The starting design is an 87-residue helical minibinder, modeled against a TetR/AcrR family transcriptional regulator from Flavobacterium.

Target sequence: MKLKIELSIFQLAIINELIADNLPIMSRGLLKSEKSAFYLMSQVADKLLKKAIDKRVSDKKFKISLQYYEAFALHQFLLTFIDYTETDNRRITRDIIGIINQKLA

Starting binder: NDDLTDDERRADNLRILRRYTRQYVRRVRRRGRPVSADGLIAYMIGHGVILPADVVDEAVGPEVRALMSPESLAALQRIIDELRALE

Predicted complex (target, then binder):
Amino acid sequence: MKLKIELSIFQLAIINELIADNLPIMSRGLLKSEKSAFYLMSQVADKLLKKAIDKRVSDKKFKISLQYYEAFALHQFLLTFIDYTETDNRRITRDIIGIINQKLA
Amino acid sequence: NDDLTDDERRADNLRILRRYTRQYVRRVRRRGRPVSADGLIAYMIGHGVILPADVVDEAVGPEVRALMSPESLAALQRIIDELRALE
């Protein structure tokens, strides 16, 4: 089942930076039960960065197509790492969490 | 900006991308995070910068590349190649 998340390039870049900063460091010391979530989130990270590169000059919001399990992984990642977001971007990240949460419902 | 020559526009882009590269590197190092290609590119995109492949390649100079893991350097090259393909 695919979900469509509508974001601006600015919103996408903010979460891509958060992912890039935190996902690689968290790969160390993972429990076996956490490894599948890490590899799924790595897949999501790659998809989102490729989307940002493709849409880099867009001044309109665009839809990002995610499988339900990808959107769930992204949502959980953002909840876990929002406190590591730059102070200026924390509200924007919280808004994105809300958008994804609505689609997961 | 329609008044600028292609060479002047390129020089402006290079100056801007070098500035954002330095800002990104300073930020991640202050926070104890590794310098990554994905983070750098996301930072540039988030500031609305046009990413000409040859300018990105030049803007990320040897001093910054020396801070990057082999995996990060490979990712940077793949991103530059993708940018070039889109042009």

The binder sits across two kinds of surface. R27 and R31 on its first helix, with R33 in the following loop, face an acidic region around target E17, D21 and E86. Its second helix lays A42 against target N16 and E17, and I41 and I45 against a largely hydrophobic patch around target I53. The structures and outcomes here are all computed, so read every binding effect as a prediction. Each mutant of the binder is compared with the incumbent, the best design so far.

## Mutant 1: position 25

Once V to E at position 25 is made, the predicted interaction is severely undermined. V25 on helix 1 has no lasting target contact, yet the mutant cannot be placed reliably. The contacts don't explain this, though the new charge may disturb the binder's own packing.

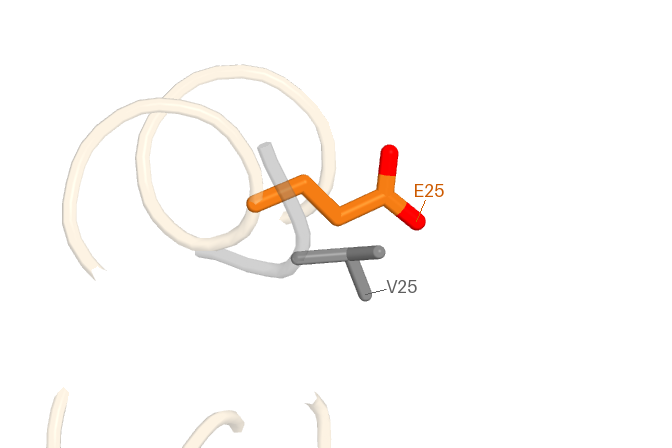
V to E at position 25, overlaid on the incumbent's pose, with the old side chain gray and the new one orange; target residues, blue in other close-ups, are too distant to appear. These views use one predicted model apiece and draw its polar contacts as dashes; the discussion ignores those that don't recur across predictions.

## Mutant 2: positions 41 and 45

Combining I to R at position 41 with I to T at position 45 seems to diminish predicted affinity sharply. Both isoleucines rest on target I53, and I45 also reaches target I9, A52 and R56. The mutant has no dependable binding mode. Charged and polar replacements probably suit this greasy patch poorly, though their effects can't be separated.

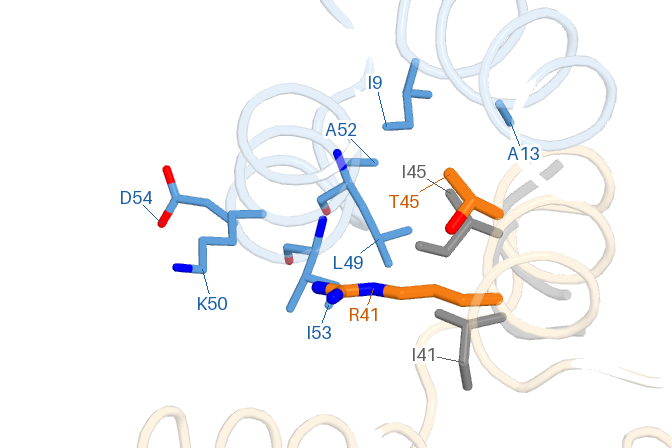
I to R at position 41 and I to T at position 45, overlaid on the incumbent's pose near target I9, A52 and I53.

## Mutant 3: position 27

The binder is changed by R to Y at position 27, and what follows for modeled binding is a large impairment. R27 forms salt bridges with target E17 and E86, whereas with tyrosine the docking becomes uncertain. A neutral ring presumably cannot replace a positive charge between carboxylates.

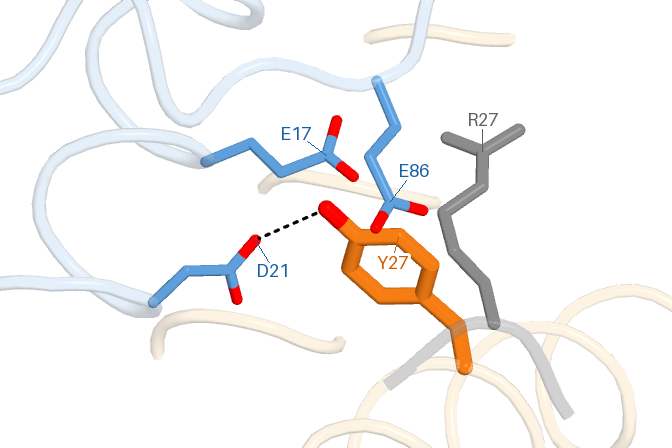
R to Y at position 27, with target E17, D21 and E86.

## Mutant 4: positions 28 and 43

With V to E at position 28 and Y to F at position 43, the computed interaction is badly weakened. V28 only grazes target D21, and glutamate puts a like charge beside it. F43 settles against target E17, which Y43 just brushes, but binder R27 loses its salt bridge to target E86. Repulsion is a plausible cause, although neither mutation is tested alone.

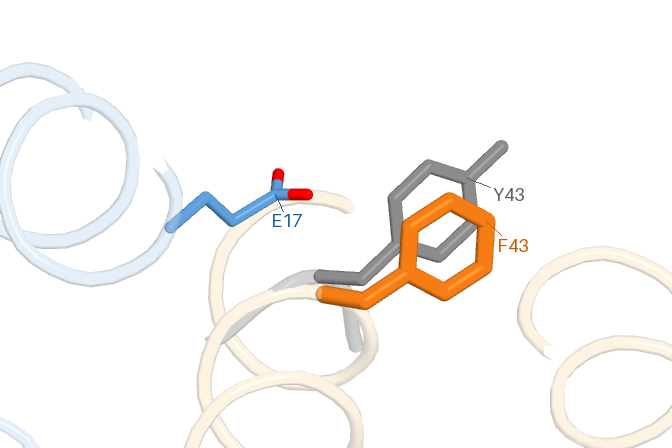
Y to F at position 43, with target E17.

## Mutant 5: position 86

L to Q at position 86 seems to enhance predicted affinity. The leucine, on binder helix 5, hardly reaches target I53 and R56, while glutamine hydrogen bonds to target D54 and R56. An amide both donates and accepts hydrogen bonds, which likely suits this charged edge of the patch. This mutant becomes the incumbent.

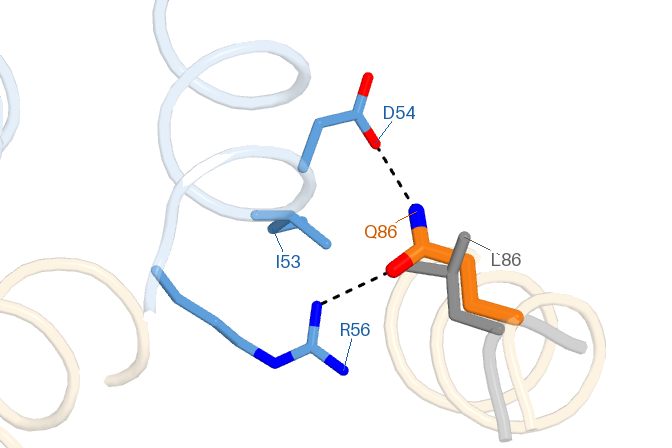
L to Q at position 86, with target I53, D54 and R56.

## Mutant 6: position 31

The mutation is R to M at position 31, and the prediction is no net effect on binding. R31's salt bridge to target E86 gives way to a glancing contact with target D21. Meanwhile binder R27 trades target E86 for a salt bridge with target D21, which may compensate. The incumbent keeps R31.

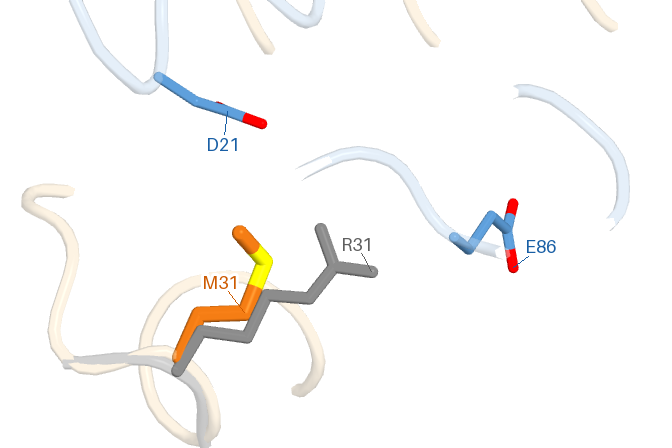
R to M at position 31, with target D21 and E86.

## Mutant 7: positions 12 and 42

Once D to R at position 12 and A to V at position 42 are made, the modeled interaction is strengthened. Position 12 has no steady partner on the target either way, and valine lies against target N16 and E17 just as alanine does. Binder R31 even loses its salt bridge to target E86, so the contacts leave the gain unexplained. Both mutations carry forward.

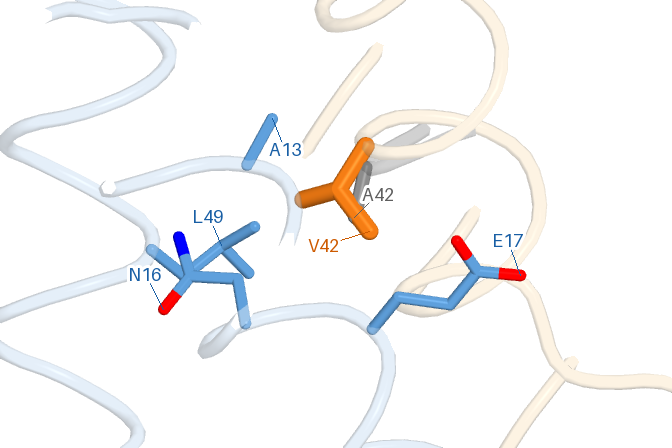
A to V at position 42, with target A13, N16, E17 and L49.

## Mutant 8: positions 34 and 45

P to N at position 34 plus I to Y at position 45 appears to cut computed affinity steeply. In the incumbent, P34 skims target D21 and I45 nestles among target I9, A52, I53 and R56. The mutant finds no convincing placement. Tyrosine may be too bulky there, and losing proline may also loosen the loop.

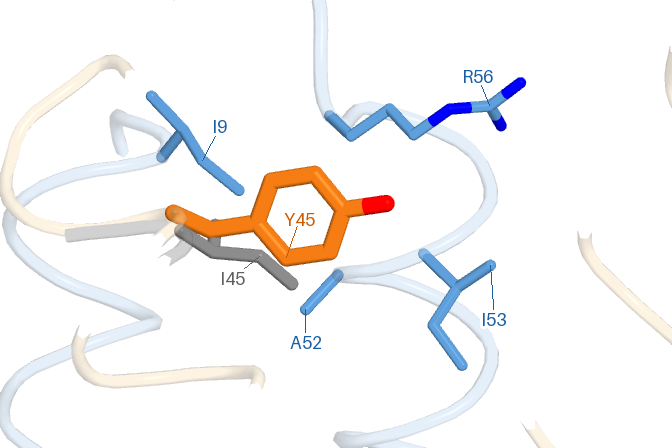
I to Y at position 45, with target I9, A52, I53 and R56.

## Mutant 9: positions 30 and 33

The binder takes R to K at position 30 and R to E at position 33, and a major impairment of binding is predicted. R30 makes no stable target contact, but R33 lies along target D21, I25 and Y84 and hydrogen bonds to target N22. No trustworthy pose remains. Charge reversal beside target D21 is the likelier culprit, though it isn't isolated.

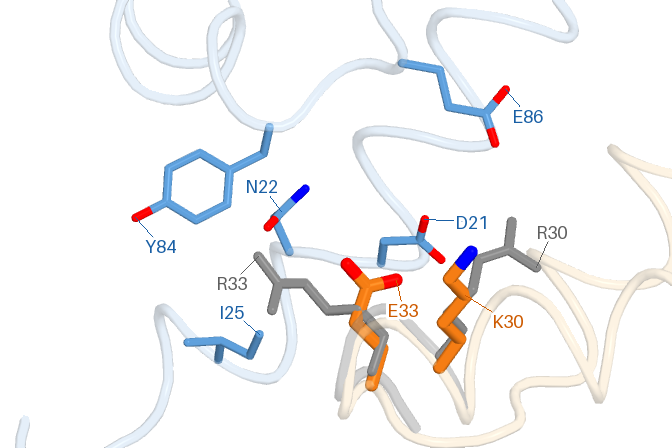
R to K at position 30 and R to E at position 33, overlaid on the incumbent's pose near target D21, N22, I25, Y84 and E86.

## Mutant 10: positions 8 and 47

After E to D at position 8 and H to A at position 47, the predicted interaction is heavily undermined. Neither original residue holds on to the target, so the contacts can't say why the docking turns unreliable. Aspartate favors helices less than glutamate, making an effect on the fold one possibility.

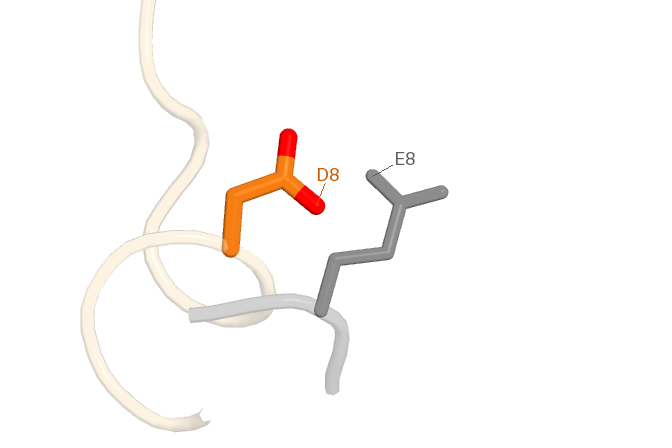
E to D at position 8, with no target residue near enough to show.

## Mutant 11: position 33

R to F at position 33 seems to diminish modeled affinity. The ring still leans on target D21 and I25, and binder P34 picks up target P24, but the hydrogen bond to target N22 and the contact with target Y84 go. This suggests that arginine's charged, hydrogen-bonding tip supplies something bulk alone cannot.

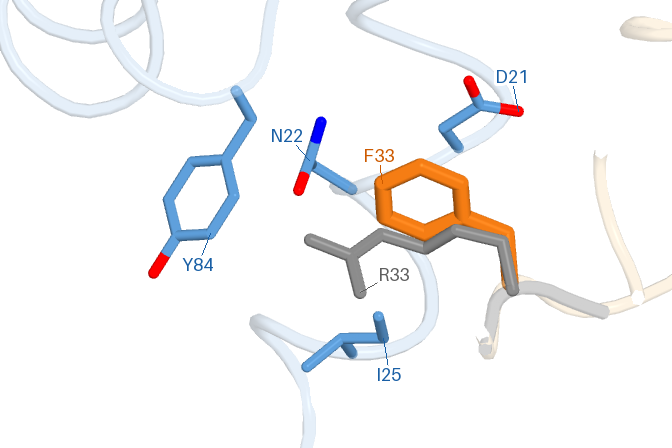
R to F at position 33, with target D21, N22, I25 and Y84.

## Mutant 12: positions 82 and 86

The binder is changed by E to W at position 82 and Q to M at position 86. What follows is a large predicted loss of binding. Both new side chains press on target I53, and tryptophan also covers target L49 and K50. That removes E82's like-charge pairing with target D54, but costs its salt bridge to target K50 and Q86's hydrogen bonds to target D54 and R56. Binder R33 also lets go of target N22. The added hydrophobic contact apparently cannot repay these polar losses.

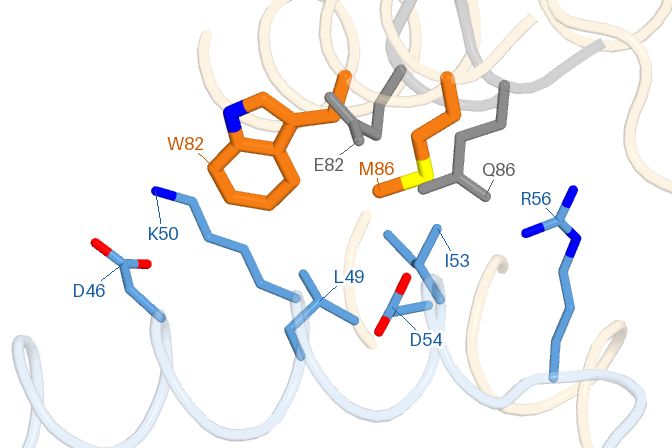
E to W at position 82 and Q to M at position 86, with target L49, K50, I53, D54 and R56.

## Mutant 13: positions 42 and 50

Once V to S at position 42 and I to P at position 50 are made, the computed interaction is strengthened. Serine stays against target N16 and E17, and loop position 50 remains without a lasting target contact. The new bonds lie elsewhere: binder Y24 hydrogen bonds to target D21, binder R33 swaps some packing for a bond to that residue's backbone, and binder R31 regains its salt bridge to target E86. Either mutation might adjust how the binder sits, and both join the incumbent.

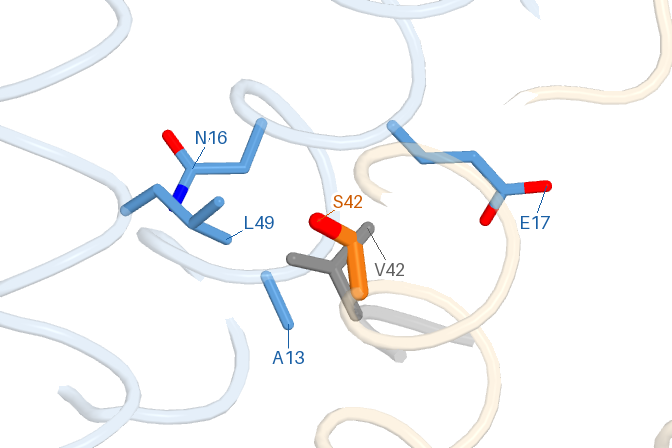
V to S at position 42, with target A13, N16, E17 and L49.

## Mutant 14: positions 14 and 38

L to E at position 14 with D to R at position 38 seems to leave predicted affinity intact. Position 14 doesn't engage the target. At 38, arginine turns a like-charge pairing with target D46 into a salt bridge and keeps contact with target L49. However, binder Y24 and R33 lose their hydrogen bonds to target D21. The incumbent stands.

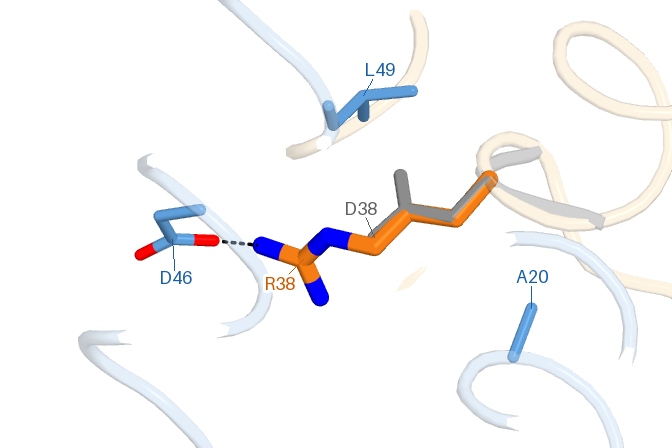
D to R at position 38, with target A20, D46 and L49.

## Mutant 15: position 38

Here D to R at position 38 comes alone, with no net effect on modeled binding. The salt bridge to target D46 forms again, this time without losses elsewhere, so it appears to be worth little. Pairing charges often only repays the cost of taking them out of water. D38 stays.

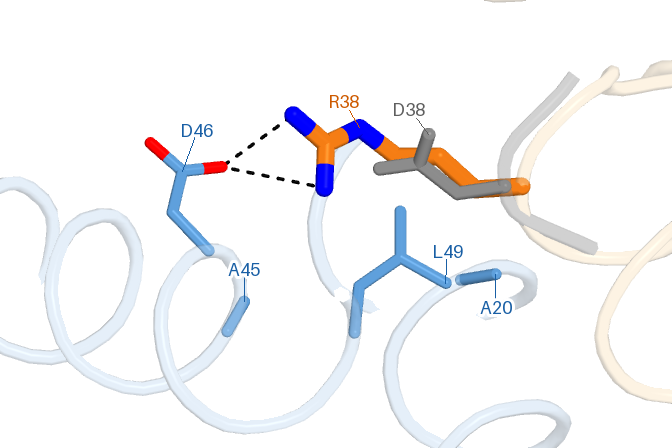
D to R at position 38, with target A20, A45, D46 and L49.

## Mutant 16: positions 31 and 33

With R to Y at position 31 and R to P at position 33, the predicted interaction is undermined. Tyrosine gives up the salt bridge to target E86 and finds no replacement. Proline merely brushes target D21, where arginine hydrogen bonds to that residue's backbone and to target N22. Since position 31 tolerates methionine in an earlier background, position 33 is the stronger suspect.

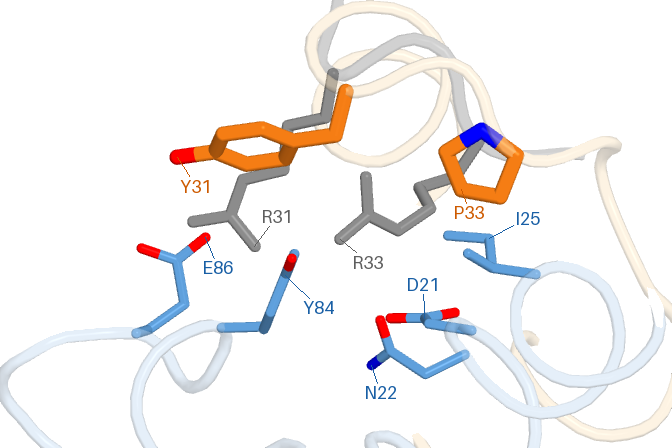
R to Y at position 31 and R to P at position 33, with target D21, N22, I25, Y84 and E86.

## Mutant 17: positions 38 and 42

D to F at position 38 together with S to N at position 42 seems to reduce computed affinity greatly. Phenylalanine retains contact with target L49. Asparagine gains a hydrogen bond to target N16 but leaves target E17, and binder Y24 loses its bond to target D21. Position 42 may prefer a more compact residue, though the ring at 38 could also be responsible.

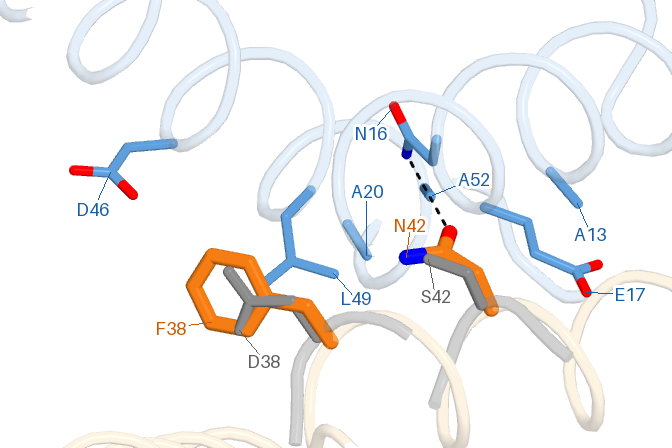
D to F at position 38 and S to N at position 42, with target N16, E17, D46 and L49.

## Mutant 18: positions 33 and 51

The binder receives R to P at position 33 and L to Q at position 51, and predicted binding is severely impaired. Proline keeps none of arginine's contacts with target D21, N22 and I25, while position 51 grazes target R56 either way. Losing R33 probably matters, but the contacts don't clearly explain why this pair fares worse than mutant 16.

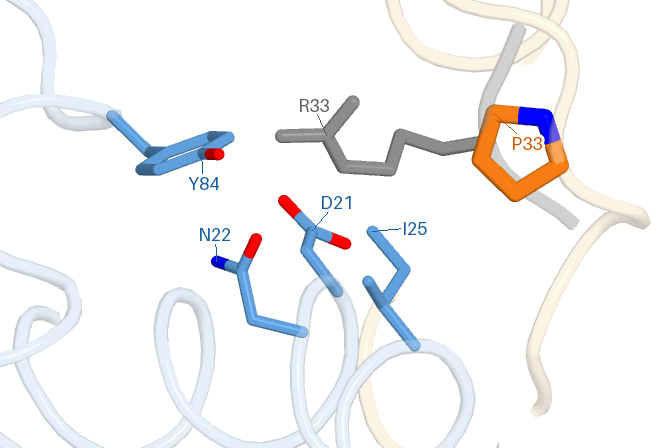
R to P at position 33, with target D21, N22, I25 and Y84.

## What the predictions favor

The best design overall is mutant 13, predicted to bind far better than the start. Relative to that sequence it carries D to R at position 12, A to S at position 42, I to P at position 50 and L to Q at position 86. Only the last of these is tested by itself.

Final binder: NDDLTDDERRARNLRILRRYTRQYVRRVRRRGRPVSADGLISYMIGHGVPLPADVVDEAVGPEVRALMSPESLAALQRIIDELRAQE

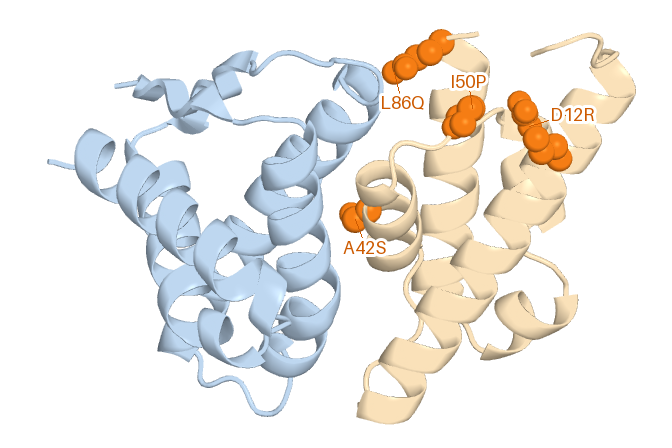
The final complex, with the target pale blue, the binder pale orange and side chains that differ from the start as orange spheres.

Against the target's acidic region, the predictions favor arginine at binder positions 27 and 33, one pairing with target E17 and the other hydrogen bonding to target D21 and N22. Binder Y24 adds a hydrogen bond nearby, while the charge at 31 looks dispensable. On the hydrophobic patch they favor keeping isoleucine at 45, with binder I79 also covering target L49 and I53. At the edge they prefer glutamine at 86, bonding to target D54 and R56, and the better designs keep position 42 compact.

The predictions argue against acidic side chains near target D21, aromatic replacements for R27 or R33, and trading helix 5's polar contacts for hydrophobic bulk. An extra salt bridge at position 38 brings no expected gain, and even a residue off the interface, such as binder V25, can be costly to replace with a charge.